The target was a DUF2059 domain-containing protein from Xanthomonas.

Target sequence: MNLRQLTLAILLACSGAATASDVSDAQASQLFQILGLKEAVSIYAKDSVASAPLFQKLGSDQKGCIAGLVGETIARNTVAQLKTLFQDDDKAERWIQFSKTAAGQRYMQYVAAAAKAVFLSRPVPDRAELLLGMSPAQAAQTQEFIASPAGMVFRAAPPLTPPAMTEAQQAALGDELVNRCRLSESDFS

Starting binder sequence: MSKKKFKKKILKFFKKFLIKAYDRLYERIWKKSKKLEKKNKSSSSFFSFLFYILKFIKNAIKFLLDI

A model of the two together, with the target as the first chain:
Amino acid sequence: MNLRQLTLAILLACSGAATASDVSDAQASQLFQILGLKEAVSIYAKDSVASAPLFQKLGSDQKGCIAGLVGETIARNTVAQLKTLFQDDDKAERWIQFSKTAAGQRYMQYVAAAAKAVFLSRPVPDRAELLLGMSPAQAAQTQEFIASPAGMVFRAAPPLTPPAMTEAQQAALGDELVNRCRLSESDFS
Amino acid sequence: MSKKKFKKKILKFFKKFLIKAYDRLYERIWKKSKKLEKKNKSSSSFFSFLFYILKFIKNAIKFLLDI
């Protein structure tokens, strides 16, 4: 290895070590909320339990508990997938910082409303209303962000292969259903 | 029935319910995603982001169906 190759290797190692790490649980949880998925999942879980014939005999507290477990299960899996989707800490953080700008707040409000509408089988809000709420500078900032490497993570979304529930996780869920939600055999006869 | 058998039965019912809940959500997201793609084939960054969110949710739902 000559001196030039050694110098390049040192510079690349320093640059690589300074710039990227995994998406944190905190970042993924924050993005889950910013994208409107936290609210959409919660409402969908409640609606699904409320309309289910299987749970017709249950009291409102029991239905609320089951809806909570449904929502927690969906949320946990989605948050885990967001860690993969956003690729690294830097891209996740750039989305979080974008969401705090005036343009980003307007954009993420639209995204959250669209997600909720899809989850509840309601009309998706017209995108033109978003554009009417932005100044030319805000629209340009948003377009620049969406075209950036951080904004592009969703265009190349990889296949998601999340882990199956372990036997321990399934046993814990069974205990929560019976003990926390107070389900009994007579509730389902 | 023993308490252990009851827990297994309830877990089985809950898993079936959860799969059905995900099937309904998948169908809603799939229909909306296809409708949005047809209507807005533009490469506009705003609409592309919405399509990616819907595709992401669709893939998340497939995870719970063991697909």
């Amino acid at each position: 290895m000559n001196l030039r190759q050694l110098t390049l290797a040192i510079l690349l190692a320093c640059s690589g070590a300074a710039t990227a790490s995994d998406v944190s649980d905190a970042q993924a949880s924050q993005l889950f909320q910013i994208l409107g998925l936290k609210e959409a999942v919660s409402i969908y879980a409640k609606d699904s339990v409320a309309s289910a014939p299987l749970f017709q005999k249950l009291g409102s507290d029991q239905k609320g508990c089951i809806a909570g477990l449904v929502g927690e299960t969906i949320a946990r899996n989605t948050v885990a997938q967001l860690k993969t989707l956003f690729q690294d800490d830097d891209k996740a953080e750039r989305w979080i910082q974008f969401s705090k700008t005036a343009a980003g707040q307007r954009y993420m409000q639209y995204v959250a409303a669209a997600a909720k509408a899809v989850f509840l089988s309601r009309p998706v809000p017209d995108r033109a209303e978003l554009l009417l709420g932005m100044s030319p500078a805000q629209a340009a900032q948003t377009q620049e962000f969406i075209a950036s490497p951080a904004g592009m993570v969703f265009r190349a979304a990889p296949p998601l292969t999340p882990p199956a529930m372990t036997e321990a996780q399934q046993a814990a869920l069974g205990d929560e259903l019976v003990n926390r939600c107070r389900l009994s055999e007579s509730d389902f006869s | 029935m023993s308490k252990k058998k009851f827990k297994k039965k309830i877990l089985k019912f809950f898993k079936k319910f959860l799969i059905k809940a995900y099937d309904r959500l998948y169908e809603r997201i799939w229909k909306k995603s296809k409708k949005l793609e047809k209507k807005n084939k533009s490469s506009s960054s705003f609409f592309s982001f919405l399509f990616y969110i819907l595709k992401f949710i669709k893939n998340a739902i497939k995870f719970l169906l063991d697909i």

Every structure and binding outcome described here came from prediction, and none from measurement.

## Round 1

Changing alanine 21 to isoleucine, tyrosine 52 to valine and alanine 60 to serine was computed to be favorable. In the binder's first helix, Ile21 added packing against target Tyr44 and Ser48. In the second, Ser60 hydrogen-bonded to target Gln81, while Val52 lost target Arg155 and only grazed Phe154. The gains apparently outweighed that loss, and all three edits entered the baseline.

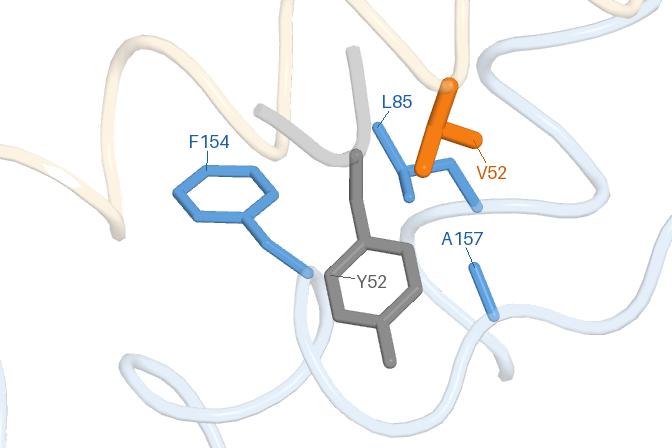
Tyrosine 52 to valine near target Leu85, Phe154 and Ala157, with the old binder overlaid on the new pose (old side chain gray, new orange, target blue). Here and below, any dashes link polar atoms that lie close in one sampled model; only those that persist from model to model count as bonds in the text.

## Round 2

Arginine 28 to tyrosine, isoleucine 57 to phenylalanine and leucine 65 to phenylalanine were together computed to be unfavorable. Binder Phe57 reached target Ile74 and Thr78, and binder Phe65 brushed target Met165. However, position 28 lost its hydrogen bond to the backbone of target Phe119, which extra packing may not have offset. The baseline stood.

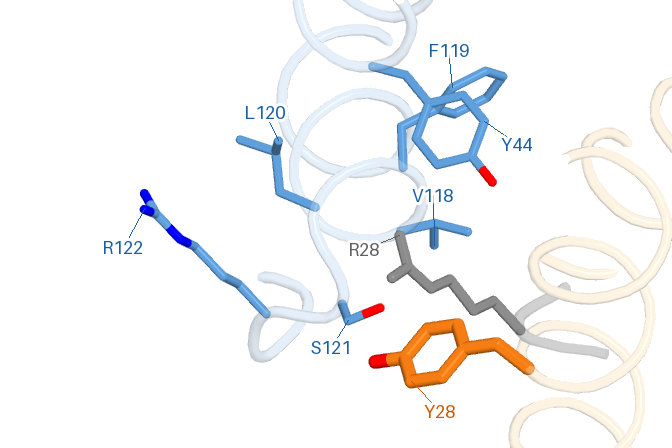
Arginine 28 to tyrosine beside target Val118, Phe119 and Ser121.

## Round 3

Isoleucine 21 to lysine with phenylalanine 49 to tyrosine was computed to be strongly unfavorable and was discarded. No reliable complex emerged. Binder Ile21 had rested on target Tyr44, and binder Phe49 on target Leu35 and Phe154, so a charge or hydroxyl may have suited these largely nonpolar surroundings poorly.

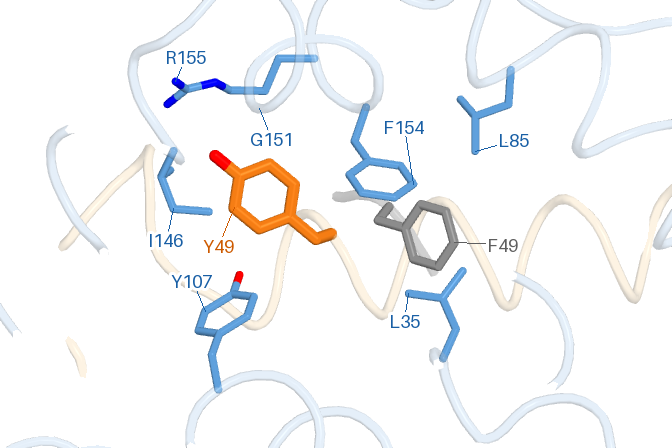
Phenylalanine 49 to tyrosine among target Leu35, Tyr107 and Phe154.

## Round 4

Three edits, phenylalanine 14 to leucine, isoleucine 21 to leucine and isoleucine 53 to leucine, were computed to be highly unfavorable and were dropped. Binder Phe14 had packed against target Leu69, Val70, Leu173 and Leu177, a hydrophobic patch that leucine scarcely reached. Binder Leu21 lost target Ser48. Binder Leu53 gained target Leu35, Leu37 and Phe154, apparently without compensating.

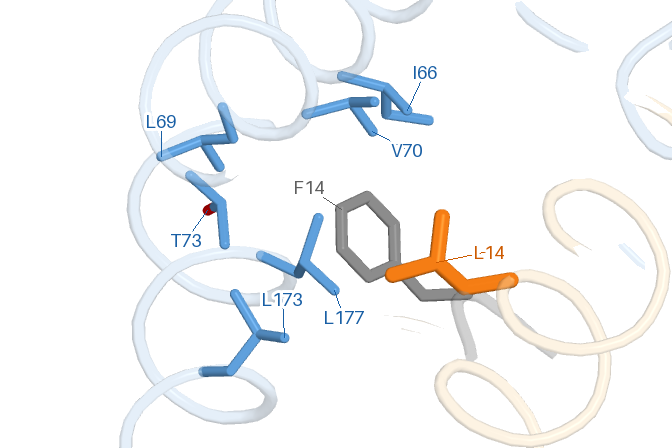
Phenylalanine 14 to leucine facing target Val70, Leu173 and Leu177.

## Round 5

Tyrosine 22 to lysine, arginine 24 to tyrosine and asparagine 40 to tyrosine gave a result computed to be very unfavorable, leaving the baseline unchanged. Binder Tyr22 had covered target Ile74, binder Arg24 had hydrogen-bonded to target Tyr44 and Ser48, and binder Asn40 had made little contact. The first two edits plausibly mattered most, but the new placement was too uncertain to tell.

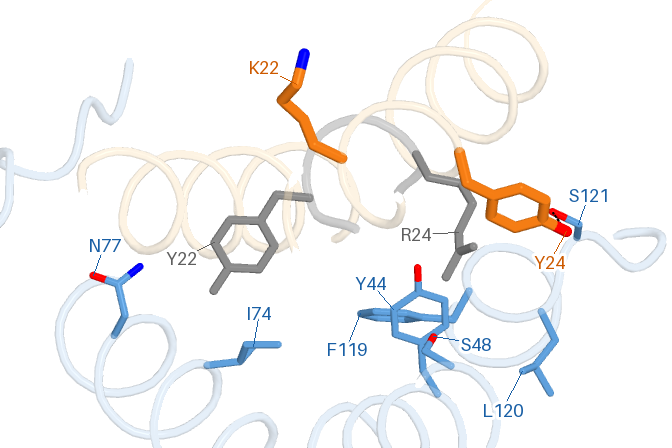
Arginine 24 to tyrosine and tyrosine 22 to lysine near target Tyr44, Ser48 and Ile74.

## Round 6

The combination of phenylalanine 13 to leucine and tyrosine 22 to leucine was computed to be favorable and became the baseline. The leucines kept their respective contacts with target Leu54 and Ile74, and binder Leu18 also reached target Ile74. Neither site seemed to need a ring, and smaller side chains may have let the helix sit closer.

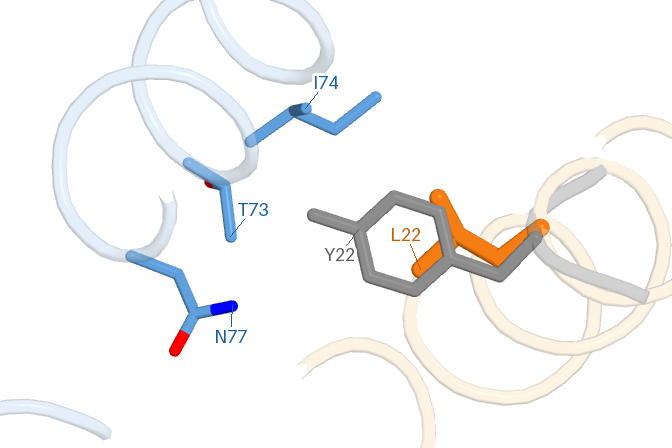
Tyrosine 22 to leucine beside target Thr73, Ile74 and Asn77.

## Round 7

Leucine 18 to glutamate, phenylalanine 56 to leucine and phenylalanine 63 to glutamate were computed to be roughly neutral and were not retained. Binder Glu18 lost target Ile74, while binder Leu56 exchanged target Pro158 for Gln81. Binder Glu63 left target Pro162 but hydrogen-bonded to the backbone of Ala164. Polar gains may have balanced the lost packing.

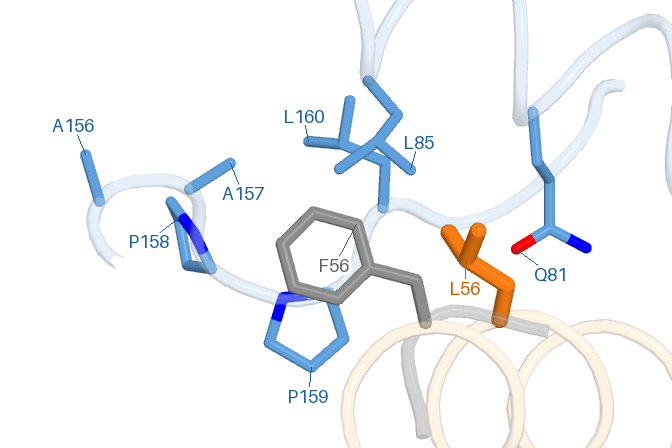
Phenylalanine 56 to leucine near target Gln81, Leu85 and Pro158.

## Round 8

Changing leucine 13 to methionine and leucine 22 to methionine made little computed difference, so the leucines stayed. The flexible, nonpolar methionines preserved contact with target Leu54 and Ile74. Binder Met13 also reached target Phe188, without evident benefit.

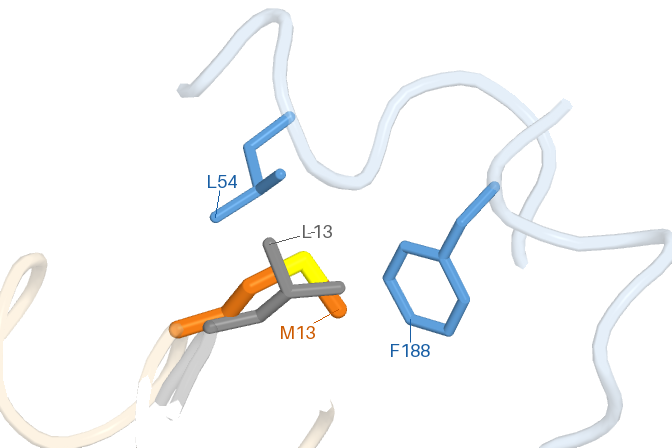
Leucine 13 to methionine beside target Leu54 and Phe188.

## Round 9

Together, leucine 11 to asparagine, phenylalanine 17 to leucine and leucine 25 to tyrosine were computed to be strongly unfavorable and were set aside. The binder could not be placed reliably. Its Leu11 had contacted target Gln170 and Leu173, its Phe17 a patch including target Ala52 and Phe55, and its Leu25 target Tyr44 and Phe119. Disturbing three sites along one helix obscured which mattered.

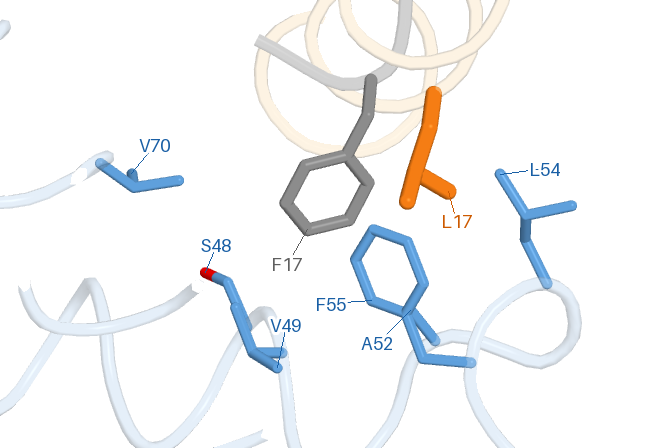
Phenylalanine 17 to leucine near target Ala52, Phe55 and Val70.

## Round 10

Phenylalanine 14 to isoleucine, phenylalanine 17 to tyrosine and valine 52 to isoleucine were computed to be markedly unfavorable, and the baseline held. No dependable pose remained. Binder Val52 had touched only target Phe154, whereas both phenylalanines had packed broadly. As in round 4, losing the ring at binder position 14 was a plausible cause.

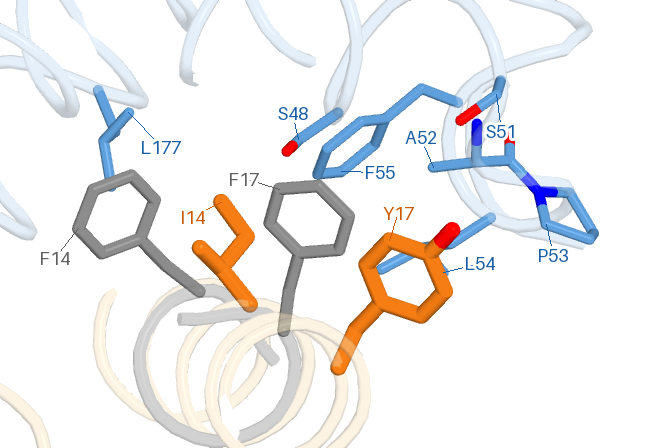
Phenylalanine 17 to tyrosine and phenylalanine 14 to isoleucine near target Ala52, Phe55 and Leu177.

## Round 11

Leucine 13 to glutamate, phenylalanine 17 to glutamate and phenylalanine 63 to serine were computed to be favorable and formed the new baseline. Binder Glu13 still touched target Leu54, and binder Glu17 kept only target Ala52 and Phe55, while binder Phe14 gained Phe55. Binder Ser63 hydrogen-bonded to target Asn77. The contacts did not clearly explain the improvement, but the ring at position 17 was evidently dispensable.

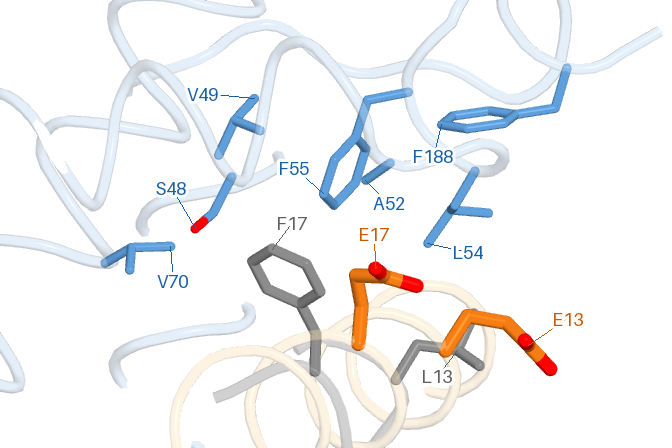
Phenylalanine 17 to glutamate and leucine 13 to glutamate near target Ala52, Leu54 and Phe55.

## Round 12

The set of lysine 7 to tyrosine, phenylalanine 14 to isoleucine and leucine 64 to serine was computed to be highly unfavorable and was dropped. Binder Ile14 kept only target Phe55, losing Ile66, Val70, Leu173 and Leu177. Binder Tyr7 replaced a salt bridge to target Asp175 with a hydrogen bond, and binder Ser64 bonded to target Asn77 but lost Thr73 and Met165. A smaller residue at position 14 again accompanied a large setback, though never in isolation.

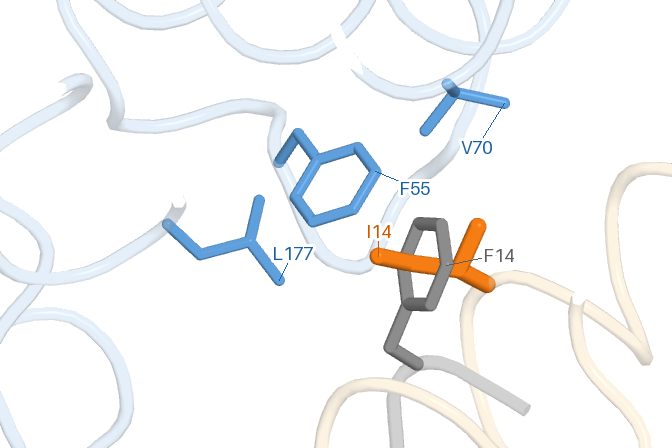
Phenylalanine 14 to isoleucine near target Phe55, Val70 and Leu177, with the old binder overlaid on the new pose.

## Round 13

Serine 48 to glutamate with isoleucine 57 to phenylalanine was computed to be unfavorable and was not kept. Binder Glu48 formed a new salt bridge with target Arg155, and binder Phe57 added target Val41, Ile74 and Thr78 to Leu37 and Phe119. These gains left the outcome unexplained, although Phe57 also featured in round 2 and may have crowded the site.

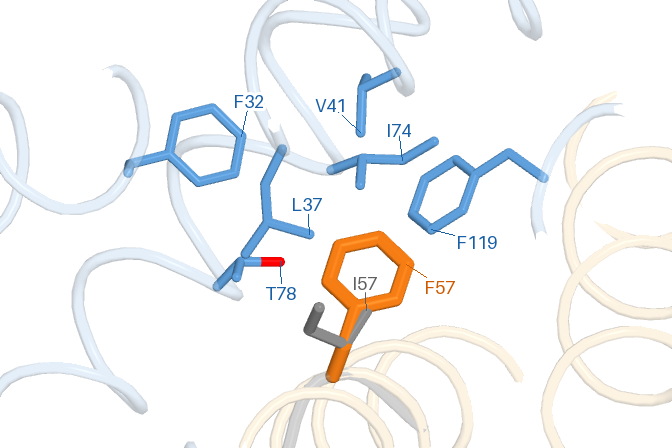
Isoleucine 57 to phenylalanine among target Leu37, Ile74, Thr78 and Phe119.

## Round 14

Changing arginine 28 to tyrosine and phenylalanine 46 to glutamate was computed to be very unfavorable, so the baseline remained. The prediction gave no trustworthy complex. Binder Phe46, in the loop between the helices, had nestled against target Tyr107, Leu130, Met134 and Thr142, where a carboxylate would probably be costly to bury. Removing binder Arg28 again put its bond to target Phe119 at risk.

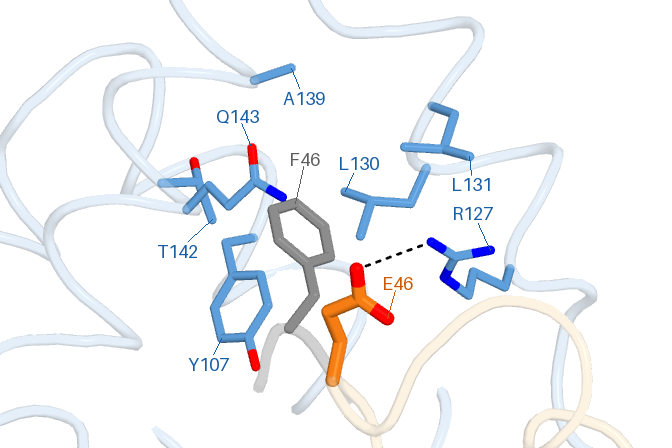
Phenylalanine 46 to glutamate among target Tyr107, Leu130 and Thr142.

## Round 15

Isoleucine 21 to valine, leucine 50 to valine and isoleucine 67 to methionine were computed to be strongly unfavorable and were discarded. The shorter binder Val21 lost target Val70, and the terminal binder Met67 lost target Gln170, while binder Val50 added target Val111. These modest changes hardly accounted for so large a decline.

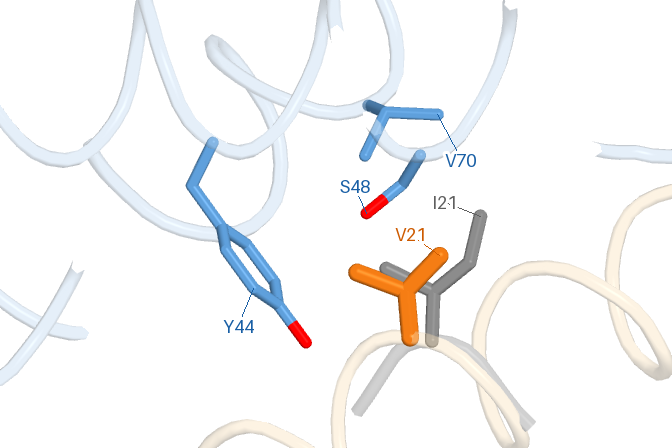
Isoleucine 21 to valine beside target Tyr44, Ser48 and Val70.

## The resulting design

The best design came from round 11. It had a confidently predicted interface and was computed to be far more favorable than the start, from which it differed by Glu13, Glu17, Ile21, Leu22, Val52, Ser60 and Ser63.

Final binder sequence: MSKKKFKKKILKEFKKELIKILDRLYERIWKKSKKLEKKNKSSSSFFSFLFVILKFIKNSIKSLLDI

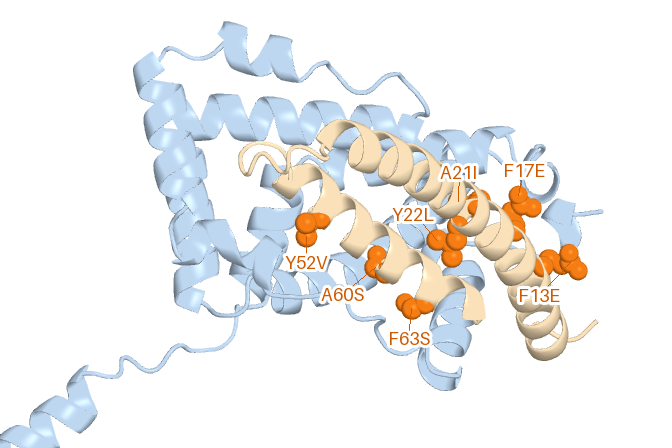
The final complex, with the target pale blue, the binder pale orange and side chains changed from the start as orange spheres.

Because edits always came in groups, preferences at single positions remained inferences. The predictions favored hydrophobic anchors on the binder: Phe14 against target Phe55, Val70, Leu173 and Leu177; Phe46 against target Tyr107 and Leu130; and Phe49 against target Leu35 and Phe154. They also favored isoleucine at binder position 21, beside target Tyr44, and leucine or methionine at 22, over target Ile74.

Around these anchors, the favored design kept polar links from binder Lys7 to target Asp175, binder Arg24 to target Tyr44 and Ser48, and binder Arg28 to the target Phe119 backbone. Serines at binder positions 60 and 63 bonded to target Asn77, and positions 13 and 17 accepted glutamate. The predictions argued against shrinking binder Phe14, replacing Ile21 or Arg28, enlarging Ile57 to phenylalanine, or adding charge or polarity at the hydrophobic anchors.